# Nanobody mutations at the surface of a TipAS domain

The nanobody covered a largely helical surface of a TipAS antibiotic-recognition domain-containing protein from Macrococcus, where aromatic and aliphatic side chains lay among polar ones. All structures and effects on binding were computational predictions, and none was measured.

Target sequence: MTEQQKFEAFKEEKLKDNEALYGDELREKYDEATLSKSHAHYRHLSQGLFNKAEDAERKMFELLSVMINENLDVSDSIGKEIFEYHKMWLEIMSGMYSAEYHRNLASLYVQDERFAQYYNERVEGSCERLSETILHYTK

Starting nanobody: EVQLVESGGGLVQPGRSLTLSCAASGFAIGLFTTGWYRQAPGKQRELVAAINNDVTNYADSVKGRFTISRDNAKNSIYLQMNSLRPEDTALYYCAAEINLGVSVSYWGQGTQVTVSS

Predicted structure:
Amino acid sequence: MTEQQKFEAFKEEKLKDNEALYGDELREKYDEATLSKSHAHYRHLSQGLFNKAEDAERKMFELLSVMINENLDVSDSIGKEIFEYHKMWLEIMSGMYSAEYHRNLASLYVQDERFAQYYNERVEGSCERLSETILHYTK
Amino acid sequence: EVQLVESGGGLVQPGRSLTLSCAASGFAIGLFTTGWYRQAPGKQRELVAAINNDVTNYADSVKGRFTISRDNAKNSIYLQMNSLRPEDTALYYCAAEINLGVSVSYWGQGTQVTVSS
């Protein structure tokens, strides 16, 4: 499967996921304008930016695994790298960034099991360590 | 802990106005697509208005009468309801949804709006 095919499949899946979420709670009487603009973000996301975000998240998980397995502190240089990769991912995927925004997201990660499960399924213990790392570097 | 708290409901005469407020705590409301739903007795819950990245959207039945707005500094959204009609009578809910890697929704408890002569 080519990189372009993977990118188009990702975009199609995200559009379906986003539409299903809206459809489950919003869609029955919902005007398409808001859905169309959420879809426009994904439609305008270049393959290069998508690949960069996917790569950043993958590298972040690899480094989180190292931090956990070697019991490294968040102040270690690897912690800074984890933070920078997650920041890059967030900037691309949300289209916005501030340290306060990132800090608030990190707090949600440990408060809601649905967020925690997303990270911990990839690397066990990673949700807490990621949250700690973000909070350290957004002070 | 994540909370959404609605306020501003009440009993009003047709043609009058109300402003509903929804205060979020435990998260930054700007992370989310946020909006208002309503549910009248014996009817299904329906979307009233939503806001995402400065884009607003409205149900056809409220266009031109209702305005949604967001104040990130107060971590709140509002629904200005003008020219209220008896068919606007419902329990109004605030909702917030996010899809960044994972999809999560939060709901308020609702505030009652009754439009009656």
């Amino acid at each position: 499967m080519t990189e372009q095919q993977k990118f188009e499949a990702f975009k199609e899946e995200k559009l379906k996921d986003n539409e299903a979420l809206y459809g489950d709670e919003l869609r029955e009487k919902y005007d398409e304008a808001t859905l169309s603009k959420s879809h426009a973000h994904y439609r305008h996301l270049s393959q290069g930016l998508f690949n960069k975000a996917e790569d950043a998240e993958r590298k972040m998980f690899e480094l989180l695994s190292v931090m956990i397995n070697e019991n490294l502190d968040v102040s270690d240089s690897i912690g800074k790298e984890i933070f920078e990769y997650h920041k890059m991912w967030l900037e691309i995927m949300s289209g916005m960034y501030s340290a306060e925004y990132h800090r608030n997201l990190a707090s949600l990660y440990v408060q809601d099991e649905r967020f925690a499960q997303y990270y911990n399924e990839r690397v066990e213990g990673s949700c807490e360590r990621l949250s700690e790392t973000i909070l350290h570097y957004t002070k | 802990e994540v909370q959404l708290v609605e306020s501003g409901g009440g009993l009003v005469q047709p043609g009058r106005s109300l402003t509903l407020s929804c205060a979020a705590s435990g998260f930054a409301i700007g992370l989310f697509t946020t909006g208002w739903y309503r549910q009248a007795p014996g009817k299904q819950r329906e979307l009233v208005a939503a806001i995402n990245n400065d884009v607003t959207n409205y149900a056809d039945s409220v266009k031109g009468r209702f305005t949604i707005s967001r104040d990130n500094a107060k971590n709140s959204i509002y629904l200005q309801m003008n020219s209220l009609r008896p068919e606007d009578t419902a329990l109004y809910y605030c909702a917030a949804e996010i899809n960044l890697g994972v999809s999560v929704s939060y709901w308020g408890q609702g505030t009652q709006v009754t439009v009656s002569s």

Residues were numbered sequentially along each chain, not by an antibody scheme. Each candidate was built from and compared with the working design, the best one up to that point.

## F27N

F27N was favored by the calculation and was carried forward. In the binder's CDR1, Phe27 had no stable partner, whereas Asn27 lay against target Asn104, suggesting that a small amide suited this polar spot. The binder also shifted, and its Asn53 formed a hydrogen bond to the backbone of target Ser94.

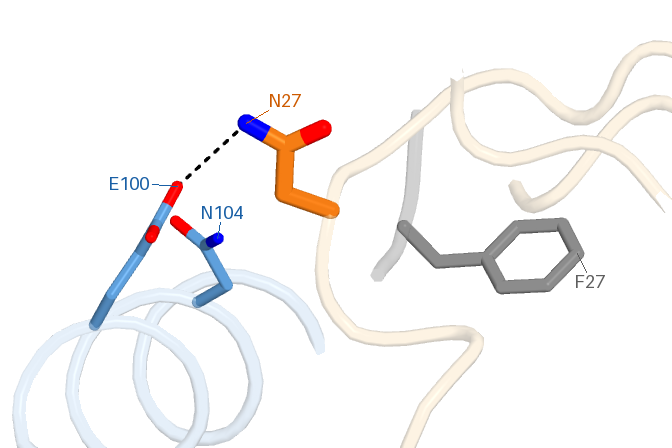
F27N with the old binder overlaid on the new pose, showing the old side chain in gray, the new in orange, and target Glu100 and Asn104 in blue. Throughout, dashed lines are the polar contacts of just the one model drawn; some don't hold up in repeat predictions, and the text doesn't count them.

## N27K+T33S+N53L

The calculation disfavored N27K+T33S+N53L. Binder Lys27 only grazed target Asn104, Ser33 lost the threonine's contact with target Ser38, and Leu53 could not keep the hydrogen bond to target Ser94. Any of these losses could have contributed.

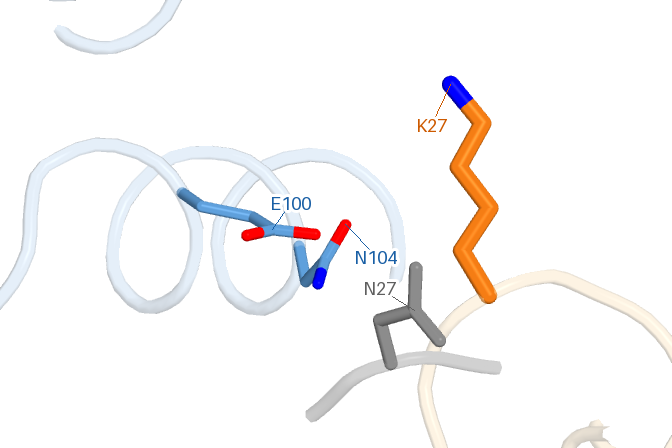
N27K beside target Glu100 and Asn104.

## G101P

G101P was favored and entered the working design. Gly101, in the binder's CDR3, had only brushed target Trp89 and Tyr118. Proline nestled against both, along with target Tyr109, Phe115 and Tyr119. Its ring probably filled an aromatic pocket while stiffening the loop, outweighing the hydrogen bonds that binder Asn53 and Ser105 lost as the pose moved.

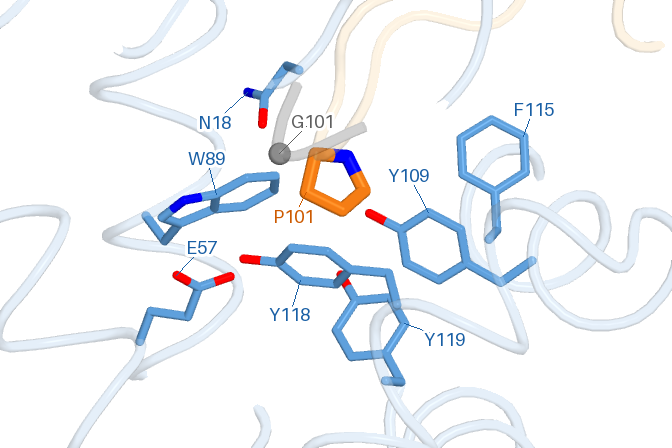
G101P with target Trp89, Tyr109, Phe115, Tyr118 and Tyr119.

## N52D+V55G+N57G

The CDR2 combination N52D+V55G+N57G was favored, and all three mutations were kept. Direct contact actually decreased: binder position 52 left target Lys37, position 57 lost its hydrogen bond to target Thr34, and position 55 remained unengaged. In the shifted pose, however, binder Asn27 hydrogen-bonded to the backbone of target Asn104, and the backbone of binder Leu31 to target Tyr101. The benefit may therefore have come from better seating of CDR1.

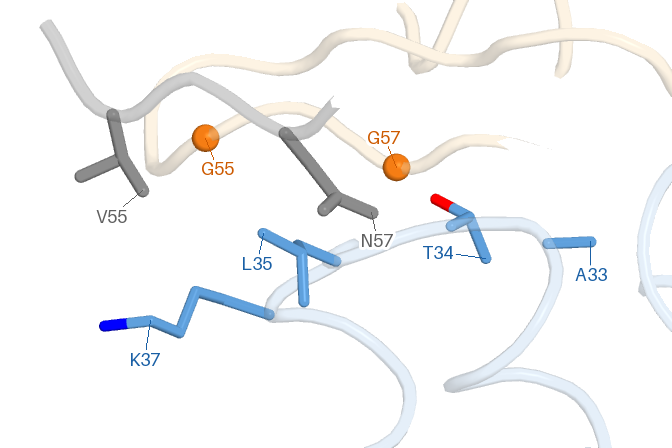
N57G and V55G with target Ala33, Thr34, Leu35 and Lys37.

## A50S+D52P+Y58H

A50S+D52P+Y58H made no appreciable difference to the calculation and was not adopted. Binder positions 50 and 52 had no lasting target contact before or after, and His58 gave up only a marginal one with target Thr34, which may explain the tolerance.

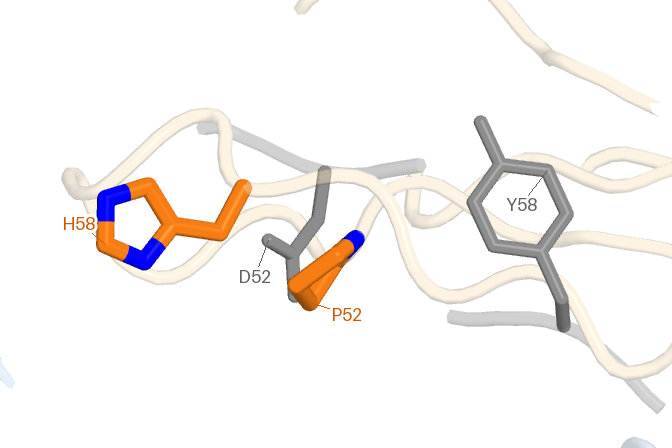
D52P and Y58H with the old binder overlaid on the new pose and no target residue near enough to draw.

## G57N+P101G+V102P

G57N+P101G+V102P was strongly disfavored. Binder Gly101 traded the proline's aromatic contacts for a backbone hydrogen bond to target Asn18, and both CDR1 hydrogen bonds disappeared. Binder Pro102 still met target Phe115 and Tyr118, while Asn57 found no stable partner. Emptying the aromatic pocket was the likeliest cause, given the earlier result for G101P alone.

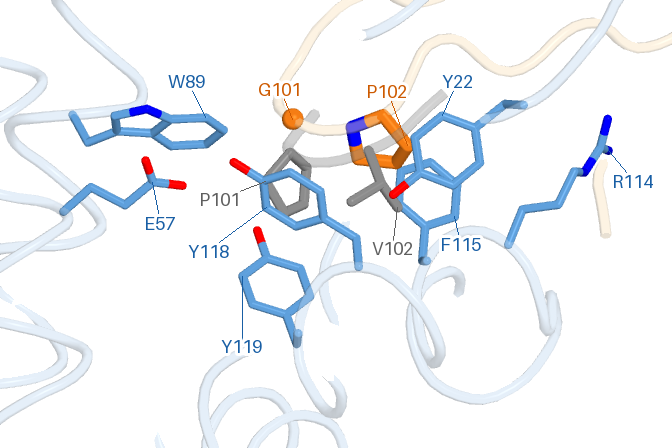
P101G and V102P with target Trp89, Phe115, Tyr118 and Tyr119.

## N27M+N53D+L100I

The calculation went against N27M+N53D+L100I. Binder Leu100 had reached target Trp89, Leu90, Met93, Ser94, Tyr101 and Leu105. Isoleucine retained only Trp89 and Ser94, plus the backbone hydrogen bond to target Tyr109. Binder Met27 also lost the bond to target Asn104, and Asp53 stayed peripheral, so no single mutation could be blamed.

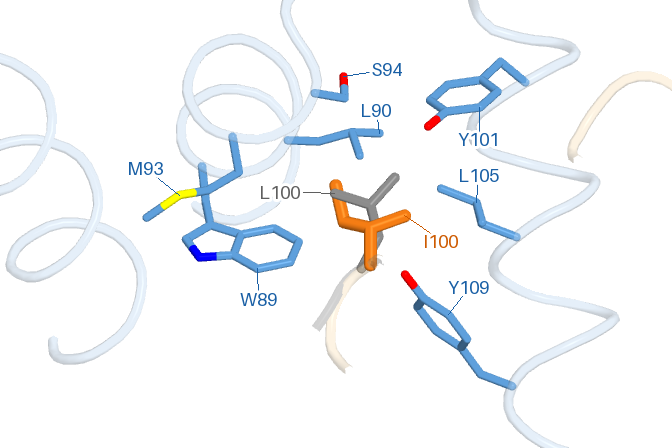
L100I among target Trp89, Leu90, Met93, Ser94, Tyr101, Leu105 and Tyr109.

## D52N+G57N+L100I

D52N+G57N+L100I was also disfavored. Binder Ile100 kept its backbone bond but rested only against target Trp89, while binder Asn52 and Asn57 made little or no contact. Both CDR1 hydrogen bonds were lost. Isoleucine branches closer to the backbone than leucine and may have fitted the pocket poorly, although it was never tested alone.

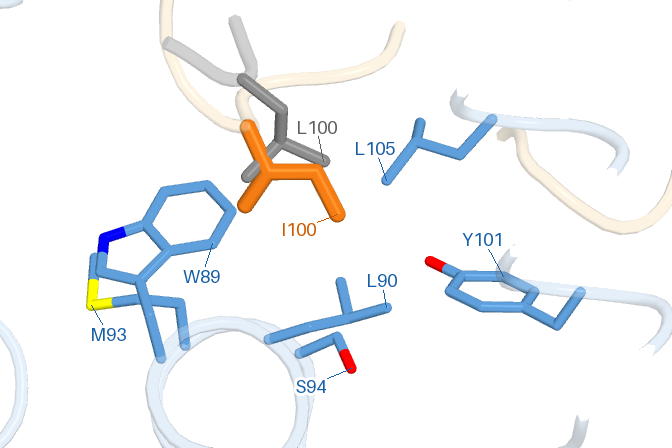
L100I with target Trp89, Leu90, Met93, Ser94, Tyr101 and Leu105.

## L31D

The single mutation L31D was disfavored by the calculation. Binder Leu31 had lain across target Tyr101, Asn104, Leu105 and Leu108. Aspartate touched only Tyr101 and lost the backbone hydrogen bond to it. A short, charged side chain was presumably costly to bury on this mostly nonpolar patch.

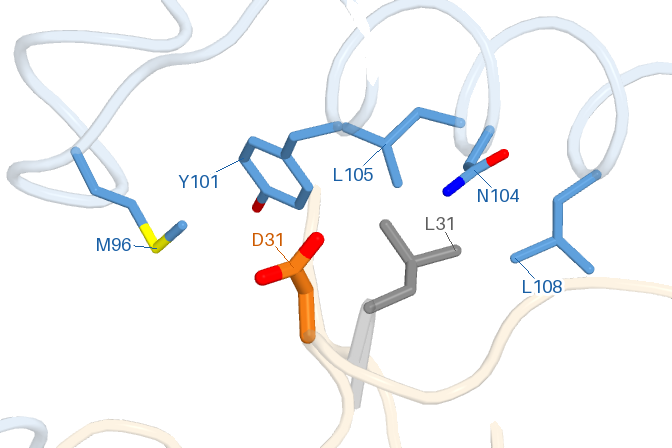
L31D with target Met96, Tyr101, Asn104, Leu105 and Leu108.

## D52N

On its own, the reversion D52N was disfavored. Neither side chain at this binder position held a target contact, so local interactions did not explain the result. The pose moved and both CDR1 hydrogen bonds broke, pointing to an indirect effect.

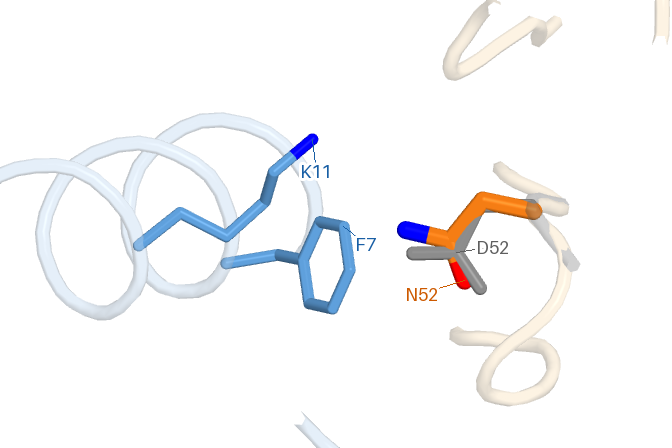
D52N with the old binder overlaid on the new pose, alongside target Phe7 and Lys11.

## E97F

E97F was heavily disfavored. Binder Glu97 had only skimmed target Asn18, and phenylalanine found no consistent partner. The binder shifted and its Leu31 lost the bond to target Tyr101, but the contacts did not account for so large a penalty.

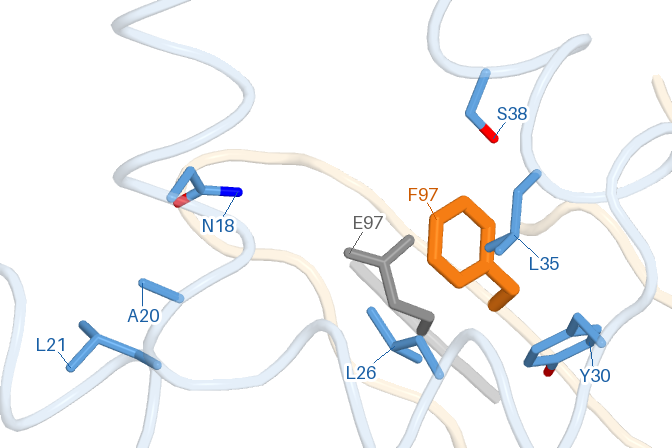
E97F with target Asn18, Leu21, Tyr30, Leu35 and Ser38.

## N99S

With N99S the calculation was essentially unchanged, and the working design kept asparagine. Binder Ser99 replaced glancing contacts with target Lys14 and Asp17 by a hydrogen bond to target Asn18. That bond may have been worth little more than the bonds to water it displaced.

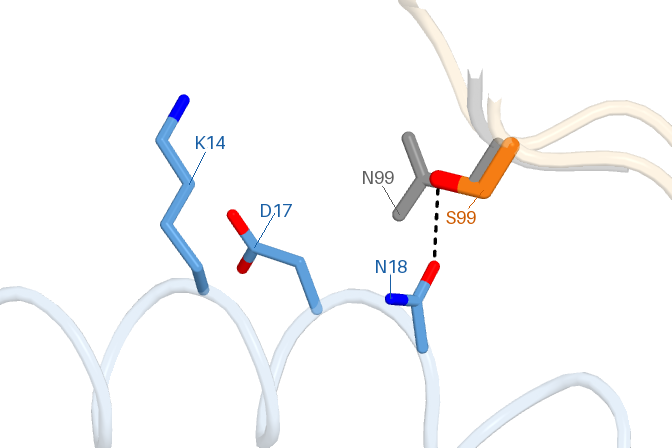
N99S near target Lys14, Asp17 and Asn18.

## D52Q+Y58W+V102K

The candidate carrying D52Q+Y58W+V102K was disfavored. Binder Val102 had contacted target Phe115 and Tyr118, but lysine kept only Tyr118. Binder Gln52 and Trp58 offered little or no contact, and both CDR1 hydrogen bonds vanished. Either a charge beside the aromatic rings or the CDR2 changes could have been responsible.

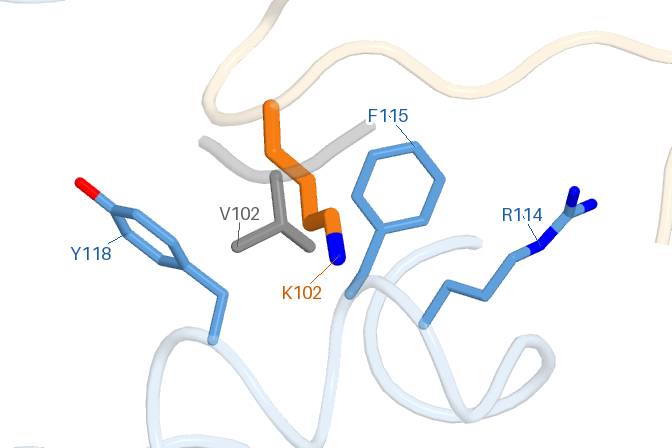
V102K beside target Arg114, Phe115 and Tyr118.

## F32N+G55S+N99Q

F32N+G55S+N99Q was disfavored by a wide margin. Binder Asn32 lost the phenylalanine's contact with target Leu108, Ser55 merely approached target Lys37, and both CDR1 hydrogen bonds were absent. Binder Gln99 gained hydrogen bonds to target Lys14 and Ser38 and leaned on target Tyr42. These additions apparently could not offset the disruption around CDR1.

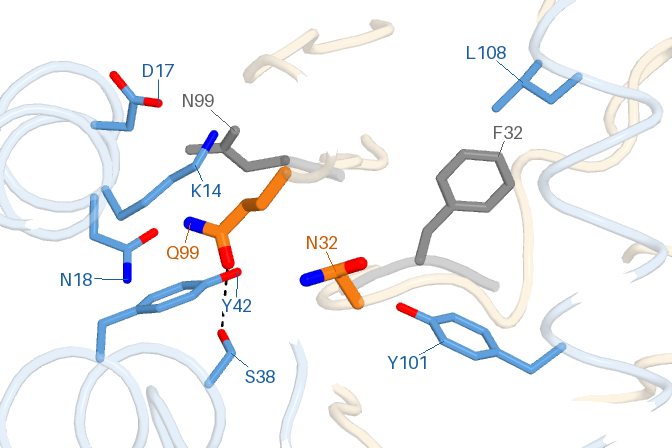
N99Q and F32N with target Lys14, Ser38, Tyr42, Tyr101 and Leu108.

## N27Y

The calculation disfavored N27Y. Binder Tyr27 lost the hydrogen bond to the backbone of target Asn104, and nearby binder Leu31 withdrew from target Leu105 and Leu108. Like phenylalanine, lysine and methionine, tyrosine seemed a poorer match here than a compact amide.

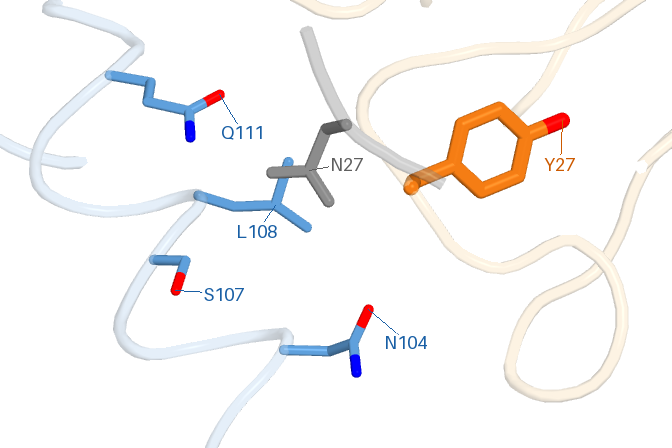
N27Y with target Asn104, Ser107, Leu108 and Gln111.

## F27N+N52D+V55G+N57G+G101P

The best design overall carried F27N+N52D+V55G+N57G+G101P. It was strongly favored over the starting nanobody, and its interface was predicted with confidence.

Final sequence: EVQLVESGGGLVQPGRSLTLSCAASGNAIGLFTTGWYRQAPGKQRELVAAIDNDGTGYADSVKGRFTISRDNAKNSIYLQMNSLRPEDTALYYCAAEINLPVSVSYWGQGTQVTVSS

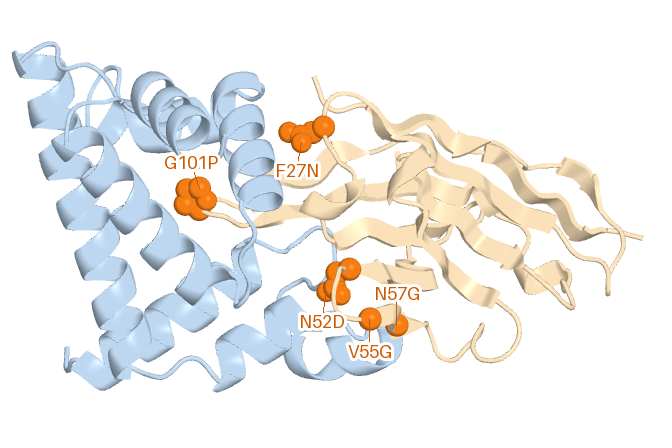
The whole final complex, with the target pale blue, the binder pale orange and side chains that differ from the start as orange spheres.

The predictions favored a nonpolar CDR3 tip on the binder: Leu100 in the pocket around target Trp89, Pro101 within the aromatic cluster, and Val102 and Val104 against target Phe115. In CDR1 they favored a small hydrogen-bonding Asn27, with hydrophobic Leu31 and Phe32 covering target Leu108. Single mutations supported the choices at binder positions 27, 31 and 101, while the others rested on combined mutations or modelled contacts.

Binder Asp52 and Glu97 were preferred over asparagine and phenylalanine, respectively, despite making little or no contact. The results argued against large side chains at binder position 27 and aspartate at 31, and less certainly against asparagine at 32, isoleucine at 100 and lysine at 102. They also favored preserving the backbone hydrogen bond from binder Leu31 to target Tyr101: once it had formed, every disfavored candidate lacked it.